The target is peptide deformylase from Spirochaetota: MLNILTYGESILTEKANEITEFDQSLQRLIEEMHEAMQRDHGIGLAAPQVGTSKRLFIVGIDDEPLRVFINPHIVASSQETTELEEGCLSFPGLYFTVVRPLAVDIEAVDMHGKPFRISADGLLARVIQHEYDHLDGILFVDRVSPSKRKRALTHYGRMLKM

The starting binder is a nanobody: QVQLVESGGALVQPGGSLRLSCAASGFTFSIYRMRWYRQAPGKEREWVAAISTSGRTKTYEDSVKGRFTISRDDARNTVYLQMNSLKPEDTAVYYCAAIGYPFLGTTRDESGVQHWGQGTQVTVSS

The predicted pose of the binder on its target:
């Protein structure tokens, strides 16, 4: 069972590498990521969060089949934005409101290398954008104002001492 | 401002039934997992039931399985706990809780609770 890395690990702020091999080791990684996400009751997880520098994330919204996004590209974003409280498995217990596009179009490949494109809105669009950022080393604290970021990280640091 | 307001707590005889309601405001209710917890006098707060964002997956503490039913009505921003065959050991303050996204921890503890209600008293006594 994979361990989920927390804020402070350098891989979380690095750009992940494209996947070129669609083999059994990739399939096992996806299965292990799914188990780790379920253990911690998350609905999204990116490979850097489990110590793997690969352009891969998964989405497991309640009562829906697992979605796998490999080598993804967000190809369109709505002009409209929305606010939603986000958390992150790499920042246990930290939540705050983040503003993001309401909807996105994303292109990716599945675990067999087959291309697909979807248009997402609502919760799916929110999770996609959160997990996509991880592949570029962008954390949700980086999506708010510098002052809000400082307060969030100070709060998180206090929680770790408990 | 986020609020969770429980209601429906009462004094009831053993074997009776109650329905608790938890009205939510100030957040996008439909994307939150919801839970009920309870705290008896002198005891730690314990998990009772949980419901997924879609409402299709429901889980219960062993002692209440078959007697309690959790449900949600996203149009009314309300989560419910239907309590049947009540026993004296069900006496407690009942709290609803909203579970943040992404979520950490297990369904049994308070990990991942982002918002708490103020509680409603249920007393089961003859």
């Amino acid at each position: 069972m994979l361990n989920i890395l927390t804020y402070g690990e350098s891989i979380l702020t690095e750009k992940a590498n494209e996947i070129t091999e669609f083999d059994q080791s990739l399939q096992r990684l996806i299965e292990e990521m799914h188990e780790a996400m379920q253990r911690d009751h998350g609905i999204g997880l990116a490979a850097p969060q489990v110590g793997t520098s690969k352009r891969l994330f998964i989405v497991g919204i309640d009562d829906e089949p697992l979605r796998v996004f490999i080598n993804p590209h967000i190809v369109a974003s709505s002009q409209e934005t929305t606010e939603l409280e986000e958390g992150c498995l790499s920042f246990p217990g930290l939540y705050f409101t983040v503003v993001r596009p309401l909807a996105v179009d994303i292109e990716a490949v599945d675990m067999h290398g087959k291309p697909f494109r979807i248009s997402a809105d609502g919760l799916l669009a929110r999770v996609i954008q959160h997990e996509y950022d991880h592949l570029d080393g962008i954390l949700f604290v980086d999506r708010v104002s510098p002052s809000k970021r400082k307060r969030a990280l100070t709060h998180y640091g206090r929680m770790l001492k408990m | 401002q986020v609020q969770l307001v429980e209601s429906g707590g009462a004094l009831v005889q053993p074997g009776g039934s109650l329905r608790l309601s938890c009205a939510a405001s100030g957040f996008t209710f439909s994307i939150y997992r919801m839970r009920w917890y309870r705290q008896a006098p002198g005891k730690e707060r314990e998990w009772v039931a949980a419901i997924s964002t879609s409402g299709r997956t429901k889980t219960y503490e062993d002692s209440v399985k078959g007697r309690f039913t959790i449900s949600r009505d996203d149009a009314r921003n309300t989560v419910y706990l239907q309590m049947n065959s009540l026993k004296p050991e069900d006496t407690a303050v009942y709290y609803c809780a909203a579970i943040g996204y992404p979520f950490l921890g297990t369904t049994r503890d308070e990990s991942g609770v982002q918002h708490w209600g103020q509680g409603t008293q249920v007393t089961v006594s003859s």

The site combines a hydrophobic patch (target I43, L84 and L123) with acidic residues (target D62, D63 and E85). The nanobody's CDR1 and CDR3 loops reach the patch, while CDR2 lies against target D62 and D63. Residues are numbered sequentially along each chain, not by an antibody scheme. All structures and binding effects here are computed predictions, not laboratory measurements.

## Step 1: R33H

Binder R33, in CDR1, forms a salt bridge with target D62 and a hydrogen bond to the backbone of target H41. With histidine in its place, the modelled interface deteriorates sharply. No reliable pose emerges, so there are no contacts to explain the drop.

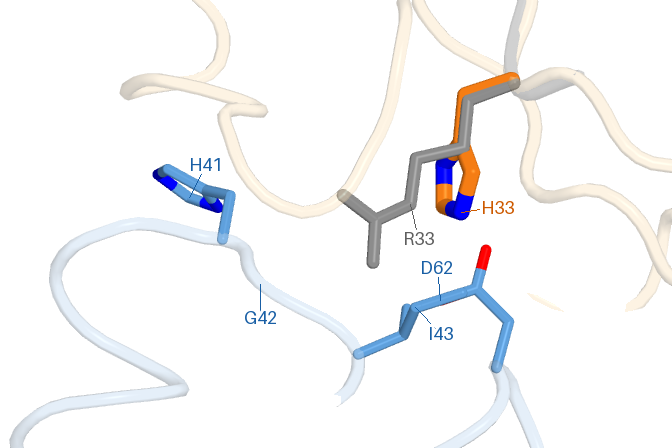
R33H overlaid on the earlier pose, with the old side chain gray, the new one orange and target H41, G42, I43 and D62 blue. In every panel, a dashed line is a polar contact in that particular model; the text follows the consensus of the predictions, so the two can differ.

## Step 2: Y101I

In CDR3, binder Y101 rests against target I43 and shares a backbone hydrogen bond with target G87. Isoleucine scores about level with the starting design, so tyrosine stays. The new side chain touches target I43 and L123, suggesting that a smaller hydrophobic group can do a similar job.

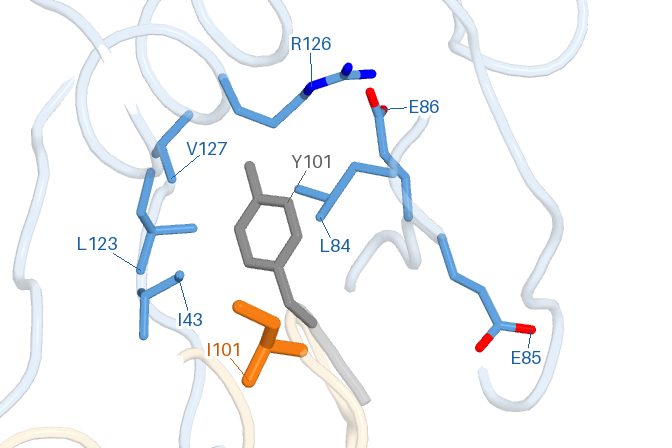
Y101I among target I43, L84, L123 and V127.

## Step 3: I31F

Binder I31, in CDR1, contacts target L84 and L123. Phenylalanine is predicted to improve binding, and this becomes the best design so far. The ring keeps both leucine contacts and adds target G122, probably covering the hydrophobic patch more fully.

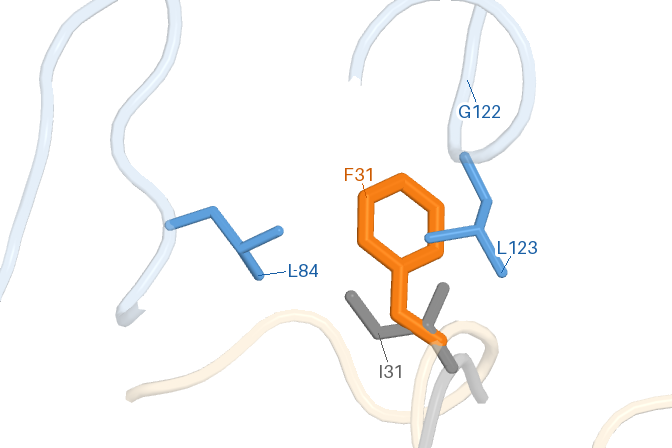
I31F beside target L84, G122 and L123.

## Step 4: S54T

Binder S54, in CDR2, touches target D63 and hydrogen-bonds to it. Threonine leaves predicted binding essentially unchanged and is not kept. It makes the same contacts, and its extra methyl group seems to add little.

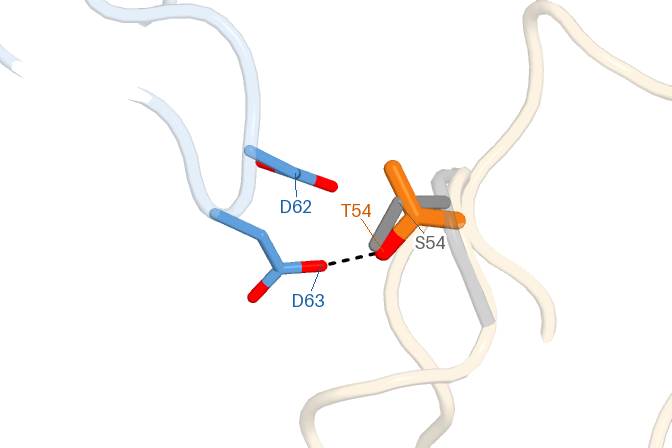
S54T near target D62 and D63.

## Step 5: Y101W

In the best design so far, binder Y101 touches target I43 and V127 and keeps its backbone bond to G87. Tryptophan is predicted to destabilize the complex severely. It reaches target I43, L84, E86, R126, V127 and H130, but binder S52, S54 and R56 each lose an interaction with target D63. Accommodating the larger ring may disturb how the rest of the nanobody sits.

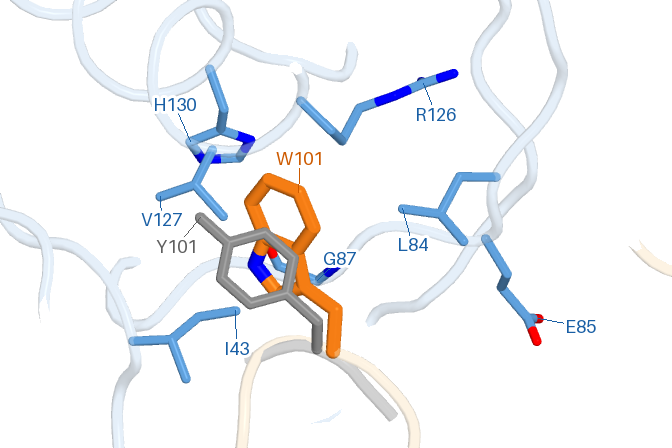
Y101W among target I43, L84, R126, V127 and H130.

## Step 6: Y101K

Lysine now replaces the same binder tyrosine, next to target I43 and V127. The variant scores far below the best design so far and cannot be placed with confidence. Burying a positive charge among hydrophobic side chains is a likely cost.

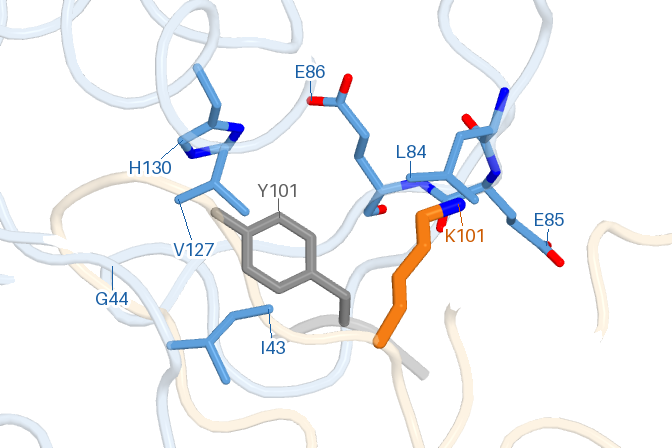
Y101K overlaid on the earlier pose, with target I43, L84, V127 and H130.

## Step 7: T53D

Binder T53, in CDR2, lies against target D62 and hydrogen-bonds to it through both backbone and side chain. Aspartate is predicted to impair binding greatly. The pose is uncertain, but repulsion between neighboring carboxylates is a plausible cause.

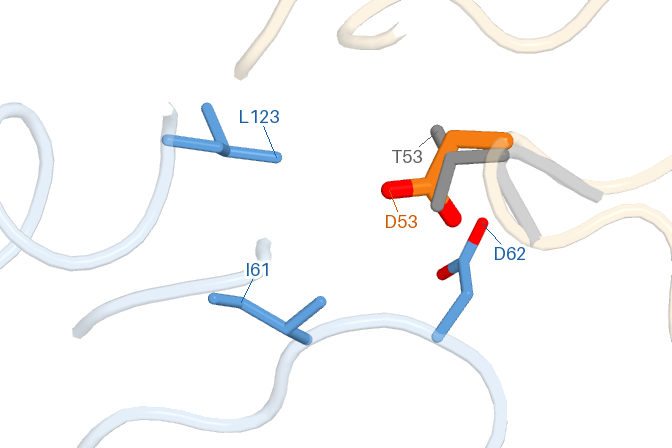
T53D overlaid on the earlier pose, with target I61, D62 and L123.

## Step 8: Y101E

This change puts glutamate where binder Y101 meets target I43 and V127. The modelled interface deteriorates badly, leaving no dependable pose. Since both charges fare poorly and isoleucine is tolerated, this spot appears to need a hydrophobic occupant.

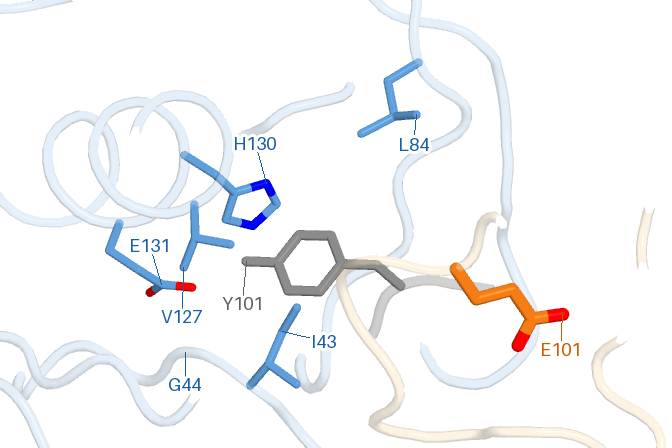
Y101E with target I43, V127, H130 and E131.

## Step 9: R33G

Glycine removes the binder side chain that bonds to target D62 and H41. Predicted binding hardly moves, and arginine is retained. G33 makes no lasting contact and CDR2 loses some hold on target D63, but binder S54 now bonds to target D62, binder R56 forms a salt bridge with target E64, and binder Y32 touches target L84. These gains may compensate, so losing arginine's salt bridge cannot by itself explain the histidine result.

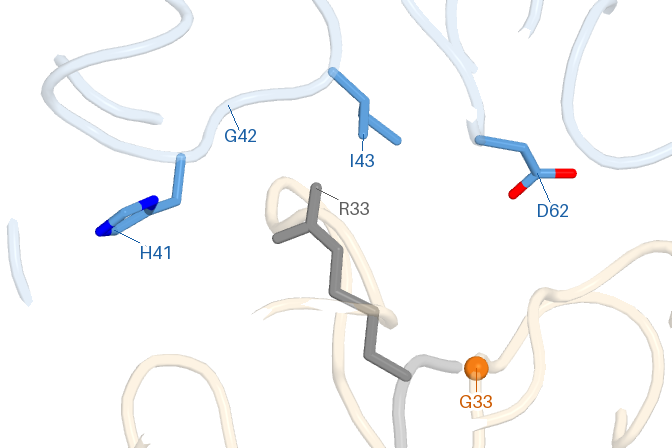
R33G near target H41, G42, I43 and D62.

## Step 10: S52Y

Binder S52, in CDR2, sits against target D62 and hydrogen-bonds to D63. Tyrosine scores far below serine. It still touches target D62, but the hydrogen bond disappears, as does the packing of binder R56 against target D63. The ring may be too bulky for this close approach.

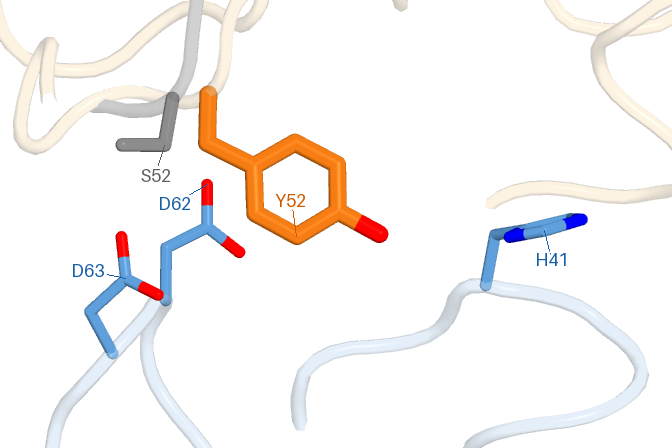
S52Y beside target H41, D62 and D63.

## Step 11: P102T

In CDR3, binder P102 nestles against target G87 and C88, with a backbone hydrogen bond to target Y95. Threonine is predicted to destabilize the complex greatly. No trustworthy pose results, perhaps because the loop relies on proline's rigidity for its shape.

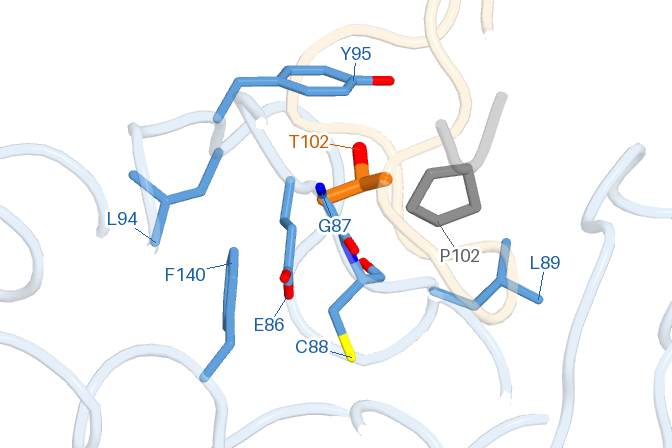
P102T overlaid on the earlier pose, with target G87, C88, L89 and Y95.

## Step 12: G100Y

Binder G100, also in CDR3, only grazes target Y95. With tyrosine here, the modelled interface deteriorates steeply. The ring's new contact with target E85 does not explain this, though the loop may need glycine's small size or backbone freedom.

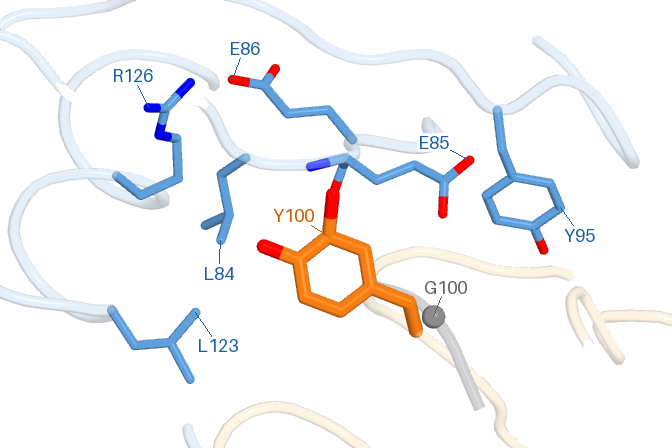
G100Y among target L84, E85, E86 and Y95.

## Step 13: F103R

Binder F103 leans on target H41 from CDR3. Arginine is predicted to impair binding, though less drastically than the previous change. It contacts and hydrogen-bonds to target Y95 and makes a backbone bond with target G42. These apparently do not make up for the aromatic packing against H41.

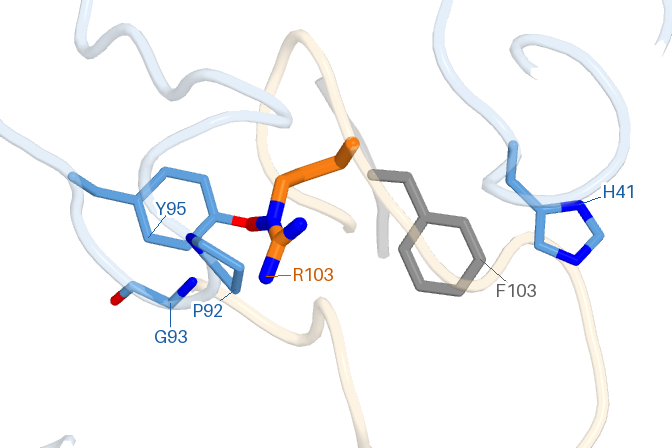
F103R with target H41, P92, G93 and Y95.

## Step 14: S52F

Phenylalanine replaces binder S52, the small polar neighbor of target D62 and D63. The variant scores far below the best design so far, and its placement is unresolved. Together with S52Y, this suggests there is little room for a ring.

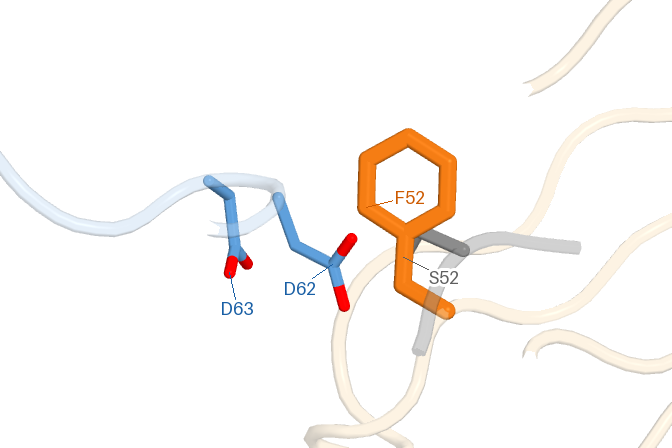
S52F near target D62 and D63.

## Step 15: F31T

Binder F31, carried forward from step 3, covers target L84, G122 and L123. Threonine is predicted to impair binding severely. Although no clear pose is available, the order of phenylalanine, then isoleucine, then threonine points to a preference for a large hydrophobic surface.

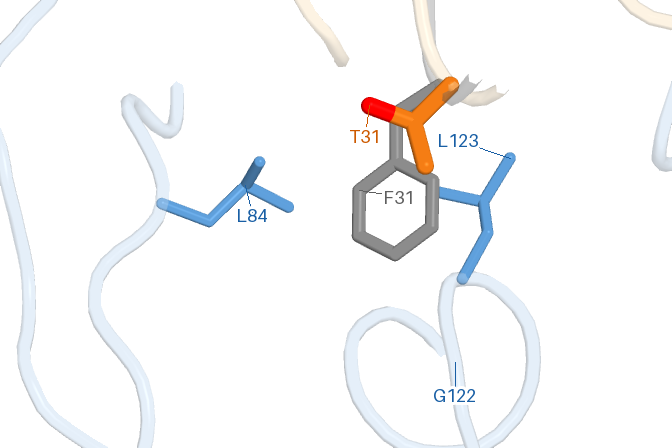
F31T beside target L84, G122 and L123.

## Step 16: L104S

Binder L104, in CDR3, touches target L89 and P92. With serine, the modelled interface improves, and the change joins I31F in the best design so far. S104 has no persistent target contact. Binder F103 gains a backbone bond with target D40, while binder T53 loses a bond to target D62 and binder Y101 loses its contacts with target G87 and V127. This mixed exchange does not clearly explain the gain, but a smaller residue may let the loop settle differently.

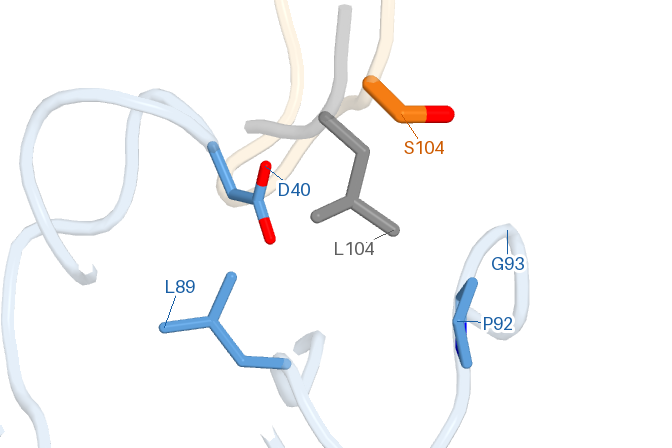
L104S with target D40, L89, P92 and G93.

## Step 17: T106L

Binder T106, further along CDR3, has no consistent partner on the target. Leucine is predicted to stabilize the complex and is kept. It lies against target D62 and D63, and the pose shifts: binder F31 reaches target T82, binder R33 meets target L123, and binder T57 packs against target D63. Binder S52, T53 and S54 lose hydrogen bonds to the two aspartates, so the added packing may outweigh those bonds.

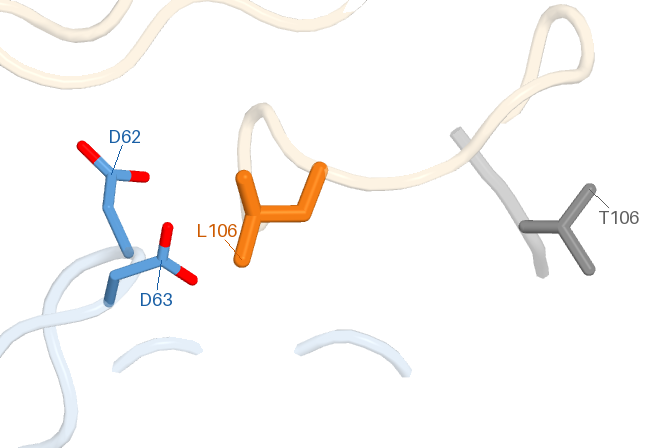
T106L beside target D62 and D63, with the old binder overlaid on the new pose.

## The resulting design

The best design overall carries I31F/L104S/T106L: QVQLVESGGALVQPGGSLRLSCAASGFTFSFYRMRWYRQAPGKEREWVAAISTSGRTKTYEDSVKGRFTISRDDARNTVYLQMNSLKPEDTAVYYCAAIGYPFSGLTRDESGVQHWGQGTQVTVSS

It scores far above the starting nanobody, and its interface is predicted with moderate confidence.

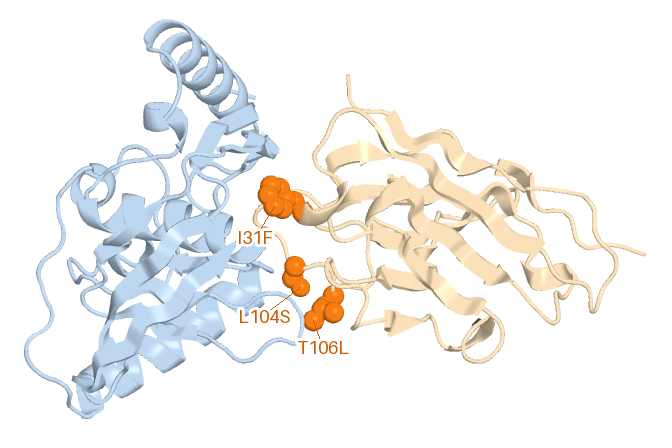
The final complex, with the target pale blue, the binder pale orange and the side chains changed by I31F/L104S/T106L as orange spheres.

## What this target wants

The predictions favor hydrophobic coverage around target I43, L84 and L123. Binder position 31 does best with phenylalanine among the residues tried. Position 101 accepts tyrosine or isoleucine, but neither tryptophan nor a charged lysine or glutamate.

Elsewhere in CDR3, they favor keeping G100, P102 and the aromatic F103, with a small polar serine at 104 and leucine at 106. In the final model, binder S104 shares a backbone bond with target H41, while binder Q114 and H115, never varied, hydrogen-bond to target E85.

Facing target D62 and D63, the predictions favor small hydroxyl-bearing residues at binder positions 52 to 54, even though their individual hydrogen bonds appear expendable. Position 33 tolerates arginine or glycine. The changes to avoid on this side are an aromatic ring at 52, aspartate at 53 and histidine at 33.